# Changing a nanobody against FRMPD2, mutant by mutant

The target was human FERM and PDZ domain-containing protein 2 (FRMPD2): RDLCVVLLNGQHLEVKCDVESTVGAVFNAVTSFANLEELTYFGLAYMKSKEFFFLDSETRLCKIAPEGWREQPQKTSMNTFTLFLRIKFFVSHYGLLQHSLTRHQFYLQLRKDILEERLYCNEEILLQLGVLALQAEFGNYPKEQVESKPYFHVEDYIPASLIERMTALRVQVEVSEMHRLSSALWGEDAELKFLRVTQQLPEYGVLVHQVFSEKRRPEEEMALGICAKGVIVYEVKNNSRIAMLRFQWRETGKISTYQKKFTITSSVTGKKHTFVTDSAKTSKYLLDLCSAQHGFNAQMG

The starting nanobody, numbered sequentially along its chain, was: EVQLVESGGGLVQPGGSLTLSCAASGFTFSDYALAWYRQAPGKKRELVAGITSGGSTVYMDSVKGRFTISRDNAKNSVYLQMNSLRAEDTAVYYCAKEFGYDYLTEGYYFDYWGQGTLVTVSS

Modelled complex:
């Protein structure tokens, strides 16, 4: 059977597997192909509603595959089974990563998360990050550049929402001017500065998942941000999220689930905070993700 | 609806062996930790053994080396192999399913849904 894995560089890797294969077997094949050695930060995920859900290595592929994948040995465009190689655990400083290839993967995912608006920051930082990505790819501003001829597509460096607010022309002009005035910075050095900027963002390394208020207004959308430092509770309005509560792990007493409900109990106040998810499986996933992130935080010291 | 049905209890002589079984339904069995608890007459329920979804096990000190917890995800079942039984092992044994995670103790905690199975160790 065929499985597609999307790598962080955008490459789509076809993996041949048995219907009895596990996620772990696919992960090993993919990471070996990509020459990754620092594997503890990575996992395989599926996408649902623009959110990534990480899979346990013991999970059998037939349990998560689309309908008909098991019965049809020949690949069709309609029955494509796709997984994503993603970073699950984010180090606090890129210097803790031992291999340049690992730092490059962090750069690629953070750049993609900025462009796809999974990681938010203000307009000034968005422009700065776009210029750093240009420097990583092109180095210095092109000396032979004709001012009216763009050397890059703004959509590859700046999120669509900012392009819409500023217009594509203004973005192109501002990014080009910032690139022209920037000090020489190339390849990996530009990527490292990109990492340095992004690791200071409030939502760096935060895995965000949609939840809902337990209250009578089921349309009140919320989100949980789960990361190495703890849990963030967001209110979501008009595709914008605002942090309402933060729980460091030392402030977290218990996490429990009951059917679709996910409950955090504060160890400081004793208060319980309950959220509704779309299924018992999602509630259990969020509990397990919290435990994994807490364990990672303890290892980071 | 979660159901846990224990079986395999009975009367056994000191030094004997029993295997307890727990059939589970109403949840995705492979996703959750399971545990065995016991309650002797006049005493509080206590954790005997636990097993995570990944197969890692824990045991109370007094049963270490004598009891073995295991799970079969294909049969939605958890087992407790009890060897070298002693009079103090006499109790009602309960199967339990993970309810949540306790960050102070850094472990899962459990809830009981079964009626239990009686183990009596006497000459």
């Amino acid at each position: 059977r065929d499985l597609c894995v999307v790598l962080l560089n955008g490459q789509h890797l076809e993996v041949k597997c048995d219907v009895e294969s596990t996620v772990g077997a696919v992960f090993n094949a993919v990471t070996s192909f990509a020459n990754l050695e620092e594997l503890t930060y990575f996992g395989l995920a599926y996408m649902k509603s623009k959110e990534f859900f990480f899979l346990d290595s013991e999970t059998r592929l037939c349990k998560i595959a689309p309908e008909g994948w098991r019965e049809q040995p020949q690949k069709t465009s309609m029955n494509t089974f796709t997984l994503f190689l993603r970073i699950k655990f984010f180090v606090s400083h890129y210097g803790l990563l031992q291999h340049s290839l690992t730092r490059h993967q962090f750069y690629l995912q953070l750049r993609k998360d900025i462009l796809e608006e999974r990681l938010y920051c203000n307009e000034e930082i968005l422009l700065q990050l776009g210029v750093l990505a240009l420097q990583a790819e092109f180095g210095n501003y092109p000396k032979e550049q004709v001012e009216s001829k763009p050397y890059f597509h703004v959509e590859d460096y700046i999120p669509a929402s900012l392009i819409e607010r500023m217009t594509a022309l203004r973005v192109q002009v501002e990014v080009s001017e910032m690139h022209r005035l920037s000090s020489a910075l190339w390849g990996e050095d530009a990527e490292l500065k990109f990492l340095r900027v992004t690791q200071q963002l409030p939502e760096y390394g935060v895995l965000v998942h949609q939840v809902f208020s337990e209250k009578r207004r089921p349309e009140e959308e919320m989100a949980l941000g789960i990361c190495a430092k703890g849990v963030i509770v967001y209110e979501v309005k008009n595709n914008s999220r605002i942090a309402m509560l933060r729980f460091q792990w030392r402030e977290t007493g218990k996490i429990s689930t009951y059917q679709k409900k996910f409950t955090i109990t504060s160890s400081v106040t004793g208060k319980k905070h309950t959220f509704v998810t779309d299924s018992a499986k999602t509630s259990k996933y969020l509990l397990d993700l919290c435990s994994a992130q807490h364990g990672f935080n303890a290892q980071m010291g | 609806e979660v159901q846990l049905v224990e079986s395999g209890g009975g009367l056994v002589q000191p030094g004997g062996s029993l295997t307890l079984s727990c059939a589970a339904s109403g949840f995705t069995f492979s996703d959750y930790a399971l545990a065995w608890y016991r309650q002797a007459p006049g005493k509080k329920r206590e954790l005997v053994a636990g097993i995570t979804s990944g197969g890692s096990t824990v045991y109370m000190d007094s049963v270490k080396g004598r009891f073995t917890i295991s799970r079969d995800n294909a049969k939605n079942s958890v087992y407790l192999q009890m060897n070298s039984l002693r009079a103090e092992d006499t109790a009602v044994y309960y199967c339990a399913k993970e309810f949540g995670y306790d960050y102070l103790t850094e472990g899962y905690y459990f809830d009981y849904w079964g009626q239990g199975t009686l183990v009596t160790v006497s000459s």

All structures and binding outcomes here were predicted by computer rather than measured.

## Ile103, Gly106 and Tyr107

With isoleucine in place of the binder's Tyr103, glycine in place of Glu106 and tyrosine in place of Gly107, all in CDR3, the complex was predicted to be tighter than at the start.

Ile103 kept the tyrosine's backbone hydrogen bond to target Gly253 and its packing against Trp249, Thr252, Gly253 and His294, but gave up Lys254 and Ile255. Gly106 only grazed target His294, where the glutamate had rested, and Tyr107 found no steady partner. Meanwhile, binder Tyr101 gained a hydrogen bond to that histidine and settled against target Leu287 and Ser291, perhaps because smaller neighbours left it room. This mutant became the incumbent.

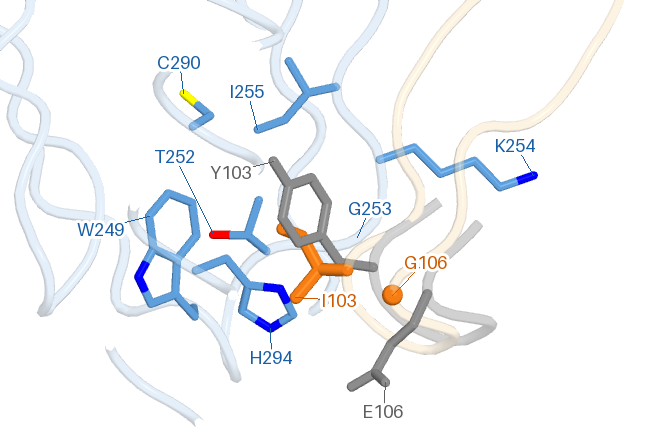
Isoleucine in place of Tyr103 and glycine in place of Glu106, with old side chains gray, new ones orange and target residues, including Trp249 and His294, blue. These views use one predicted model apiece and draw its polar contacts as dashes; a bond that most other predictions lack is treated as absent in the text.

## Ser103, Met104 and Glu107

The changes were serine in place of Ile103, methionine in place of Leu104 and glutamate in place of Tyr107. The predicted verdict was slightly destabilizing for binding, so the incumbent stayed.

The binder sat differently. Residue 103 left the target's Trp249 patch to hydrogen-bond with the Thr257 backbone. Met104 lay against target Tyr258 and Gln259, whereas leucine had brushed Gly253, and Glu107 formed a salt bridge with target Lys284. These gains apparently fell just short of replacing the lost packing.

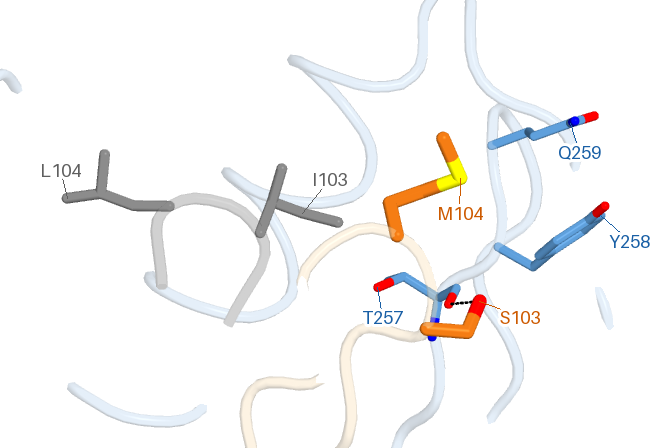
Serine in place of Ile103 and methionine in place of Leu104, with target Thr257, Tyr258 and Gln259 and the old binder laid onto the new pose.

## Ser103 and Lys107

For serine in place of Ile103 together with lysine in place of Tyr107, the consequence was far worse predicted binding. No reliable pose emerged, so contacts could not explain the result, although serine lacks the nonpolar bulk that isoleucine had offered target Trp249. The mutant was dropped.

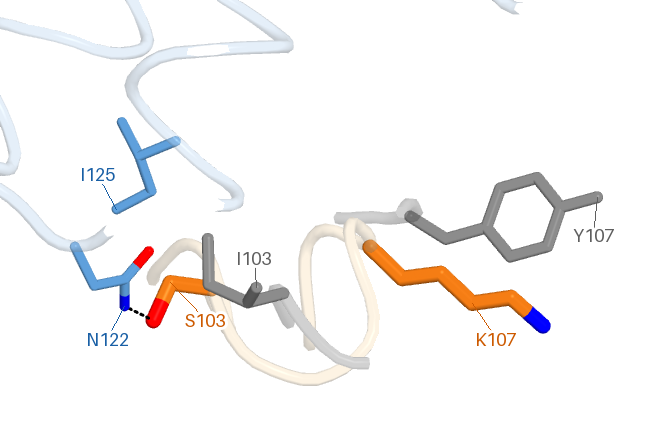
Serine in place of Ile103 and lysine in place of Tyr107, with target Asn122 and Ile125 and the old binder laid onto the new pose.

## Asp28, Ser103 and Glu107

Calculations indicated that aspartate in place of Thr28, serine in place of Ile103 and glutamate in place of Tyr107 strongly disfavored complex formation relative to the incumbent, which remained.

The pose shifted: Ser103 moved to target Thr257 and Tyr258, and Glu107 again paired with target Lys284. Position 28, in CDR1, made no lasting contact before or after, leaving the size of the loss unexplained.

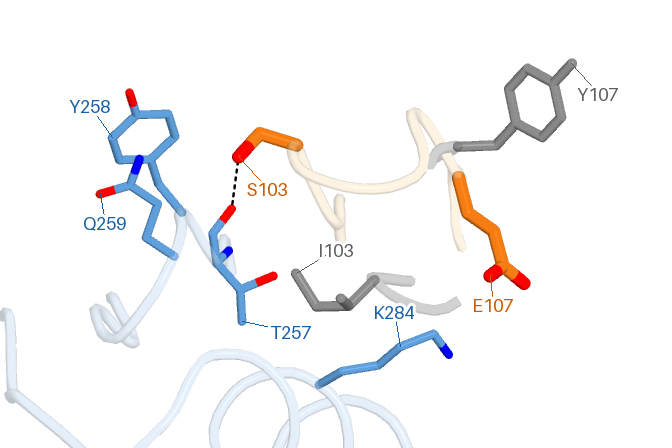
Serine in place of Ile103 and glutamate in place of Tyr107, with target Thr257, Tyr258 and Lys284 and the old binder laid onto the new pose.

## Glu31, Ser103 and Thr107

Consider glutamate in place of Asp31, serine in place of Ile103 and threonine in place of Tyr107. Relative to the incumbent, predicted affinity was lowered, and none was kept.

In an altered pose, residue 31 skimmed target Lys254 instead of Lys284, Thr107 stayed unengaged, and Ser103 again met target Thr257 and Tyr258. Every Ser103 mutant had lost the incumbent's pose, suggesting that a hydrophobic side chain there anchored the loop, though position 107 had always changed too.

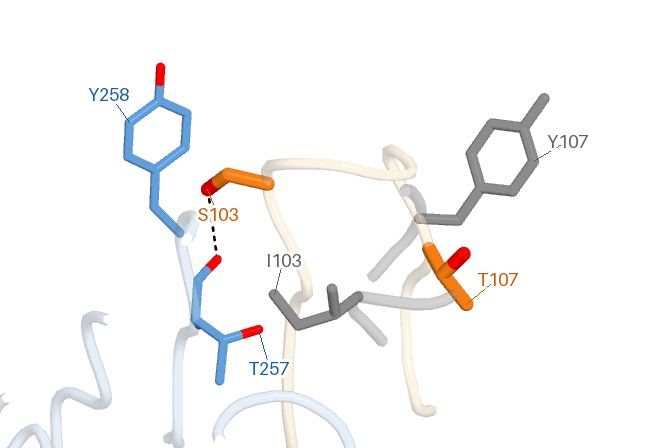
Serine in place of Ile103 and threonine in place of Tyr107, with target Thr257 and Tyr258 and the old binder laid onto the new pose.

## Thr99 and Val103

When the binder carried threonine in place of Phe99 and valine in place of Ile103, its affinity was predicted to rise.

Thr99 lost the phenyl ring's contact with target Ser256 but preserved the backbone hydrogen bond to Thr257, so the ring seemed dispensable. Val103, still branched and nonpolar, retained isoleucine's contacts and added target Ile255. Neither change could be credited alone, and both entered the incumbent.

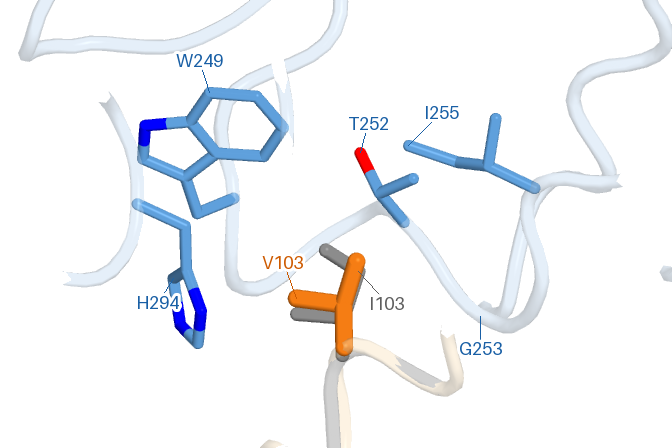
Valine in place of Ile103, with target Trp249, Thr252, Gly253, Ile255 and His294.

## Ser31, His101, Asn104 and Leu112

With serine in place of Asp31, histidine in place of Tyr101, asparagine in place of Leu104 and leucine in place of Tyr112, the complex was predicted to be far looser than the incumbent's.

The mutant could not be placed with confidence and was discarded. Asp31 had formed a salt bridge with target Lys281, and Tyr101 had covered target Leu287, Ser291 and His294. Disturbing these plausibly cost more than altering the glancing contacts of binder Leu104 and Tyr112.

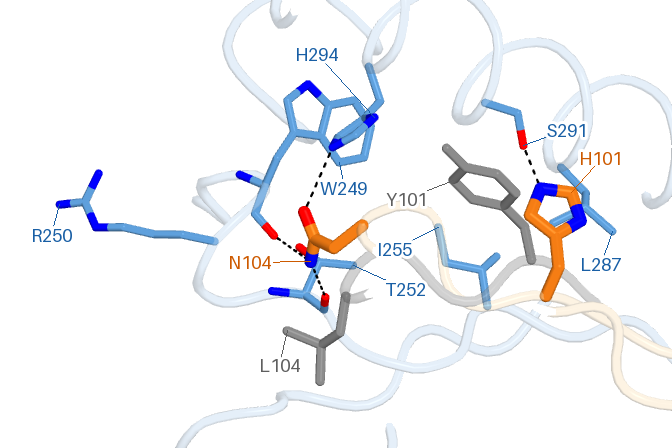
Histidine in place of Tyr101 and asparagine in place of Leu104, with target residues including Thr252, Leu287, Ser291 and His294.

## Asp30, Arg33, Ile103, Ser104 and Thr107

This mutant had aspartate in place of Ser30, arginine in place of Ala33, isoleucine in place of Val103, serine in place of Leu104 and threonine in place of Tyr107. The computed verdict was stabilizing for binding, making it the incumbent.

Where alanine had no partner, the long, positive Arg33 reached from CDR1 to form a salt bridge with target Asp288, despite the like charge of nearby Lys284. In CDR2, Thr52 and the Gly54 backbone gained hydrogen bonds to target Glu58. These polar links may explain the gain, since Ile103 let go of target Ile255, while Asp30, Ser104 and Thr107 made little or no contact.

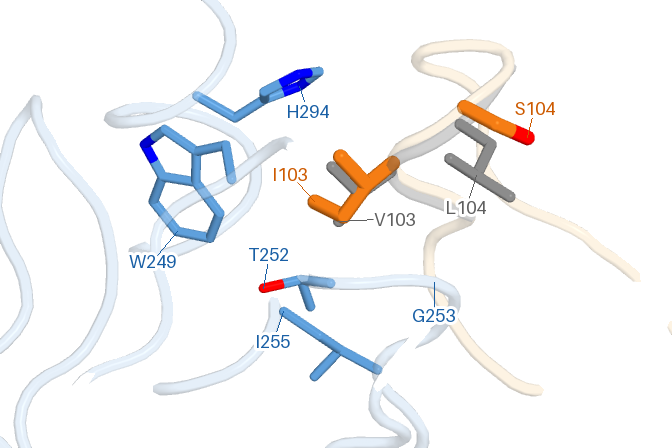
Isoleucine in place of Val103 and serine in place of Leu104, with target residues including Trp249, Gly253 and His294.

## Ser30, Tyr56 and Glu104

Next came serine in place of Asp30, tyrosine in place of Ser56 and glutamate in place of Ser104: predicted binding held about level, and the incumbent stayed.

Ser30 lost a faint contact with target Lys63, and residue 104 still only grazed target Gly253. The hydrogen bonds from binder positions 52, 54 and 56 to target Glu58 all disappeared, suggesting that they were not essential.

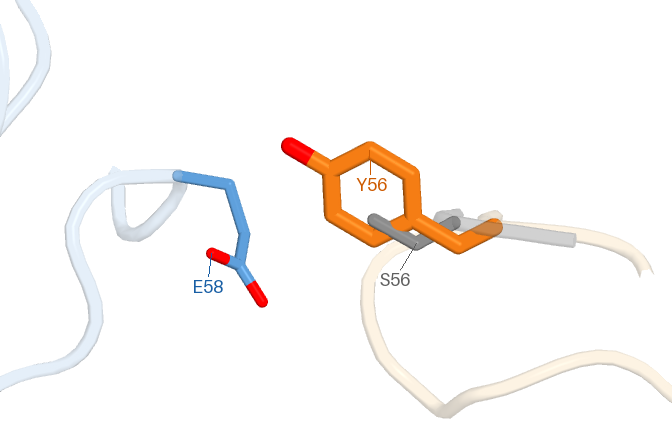
Tyrosine in place of Ser56, with target Glu58.

## Lys102, Leu104, Trp109 and Met112

Calculations indicated that lysine in place of Asp102, leucine in place of Ser104, tryptophan in place of Tyr109 and methionine in place of Tyr112 greatly disfavored complex formation. The incumbent was retained.

Asp102 and Tyr109 had both leaned on target Lys254, so a positive charge and a larger ring may have brought repulsion and crowding. Without a dependable pose, this remained conjecture.

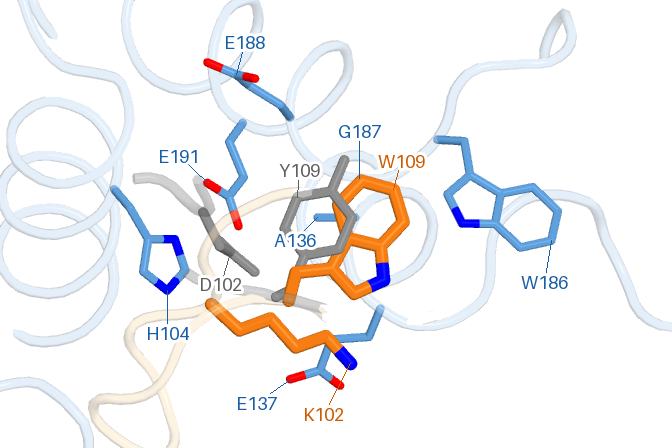
Lysine in place of Asp102 and tryptophan in place of Tyr109, with target residues including Glu137, Trp186 and Glu188 and the old binder laid onto the new pose.

## Asp28, Ser30, Ala50 and Glu104

Consider aspartate in place of Thr28, serine in place of Asp30, alanine in place of Gly50 and glutamate in place of Ser104. Predicted affinity was slightly raised, and this mutant became the incumbent.

Asp28 newly brushed target Ala280 and Lys281, perhaps feeling a weak attraction to the lysine. Positions 30 and 104 kept their marginal contacts and position 50 had no steady one, so the contacts offered little further explanation.

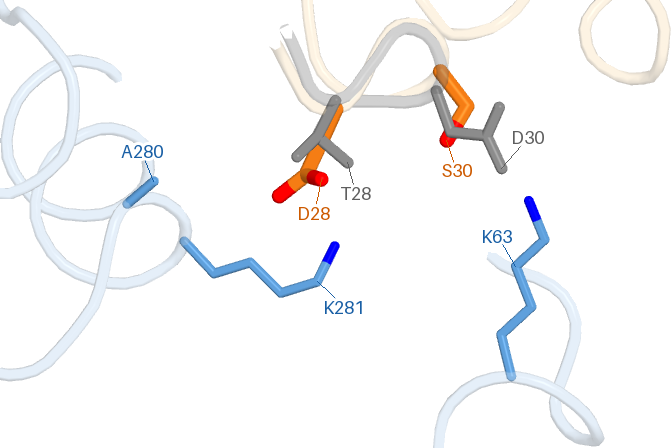
Aspartate in place of Thr28 and serine in place of Asp30, with target Lys63, Ala280 and Lys281.

## Thr28 and Ser54

When the binder carried threonine in place of Asp28 and serine in place of Gly54, its affinity was expected to hold roughly steady. Neither change was adopted.

Thr28 lost aspartate's light contacts, while Ser54 pressed more closely on target Glu58. Binder Asp31 lost its salt bridge, Tyr101 its packing with target Leu287, and Tyr108 its hydrogen bond to target Ser291. Why these losses cost so little was unclear.

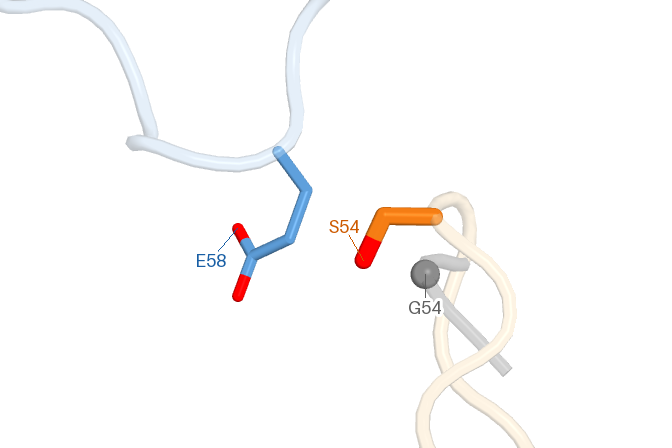
Serine in place of Gly54, with target Glu58.

## Thr28 and Trp108

With threonine in place of Asp28 and tryptophan in place of Tyr108, the modelled complex was about as tight as with the incumbent, which stayed.

Thr28 just reached target Lys281. Trp108 lay against target Leu287, Asp288 and Ser291 without tyrosine's hydrogen bonds to the latter two. Elsewhere, Tyr101 left target Leu287, while Ile103 and Glu104 gained packing against target Ile255 and Gly253, respectively. Added packing may have offset the losses.

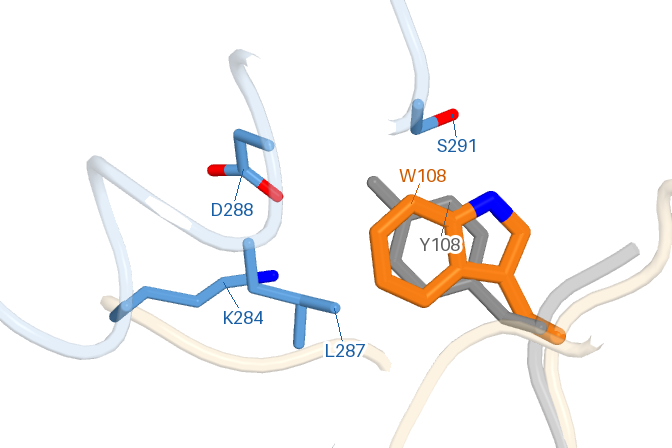
Tryptophan in place of Tyr108, with target Lys284, Leu287, Asp288 and Ser291.

## Tyr98

The sole change was tyrosine in place of Glu98, in CDR3. The predicted verdict was strongly destabilizing for binding, and it was not kept.

Glu98 had formed a salt bridge with target Lys284 while lying near the like-charged Asp288. Tyrosine hydrogen-bonded to both and met target Leu287, but binder Asp31 and Arg33 also lost their salt bridges. New CDR1 links to target Lys63 and Lys284 did not compensate. The glutamate probably supported a network of alternating charges that a neutral ring could not sustain.

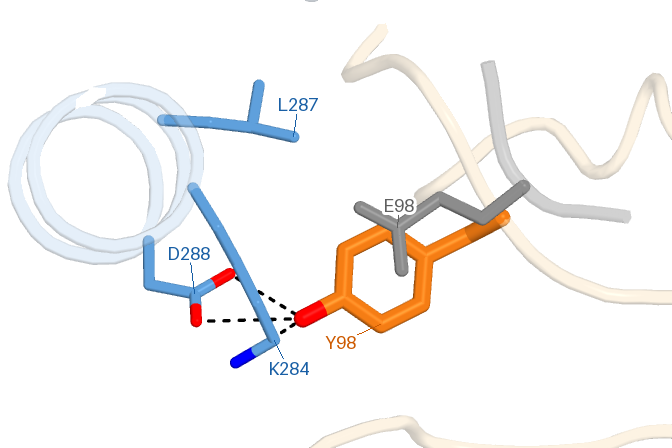
Tyrosine in place of Glu98, with target Lys284, Leu287 and Asp288.

## The final design and what the target wants

The best design, predicted to bind far better than the start, was the incumbent completed by Asp28, Ser30, Ala50 and Glu104: EVQLVESGGGLVQPGGSLTLSCAASGFDFSDYRLAWYRQAPGKKRELVAAITSGGSTVYMDSVKGRFTISRDNAKNSVYLQMNSLRAEDTAVYYCAKETGYDIETGTYYFDYWGQGTLVTVSS

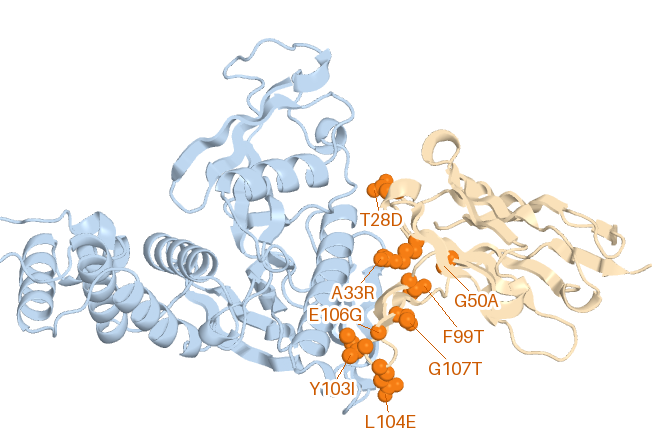
The whole final complex, with the target pale blue, the binder pale orange and side chains that differ from the start as orange spheres.

The predictions favored a CDR3 whose backbone at positions 99, 101 and 103 paired with the target strand at Thr257, Ile255 and Gly253. Threonine sufficed at 99, while isoleucine or valine at 103 suited the target's Trp249 patch. Tyrosine at 101 and either tyrosine or tryptophan at 108 fitted the target's helical surface from Leu287 to His294.

They also favored complementary charges: binder Glu98 against target Lys284 most clearly, along with Arg33 against target Asp288 and Asp31 against target Lys281. They disfavored tyrosine at 98 and, on the less direct evidence of combined changes, serine at 103, histidine at 101 and lysine at 102, where aspartate had rested on target Lys254.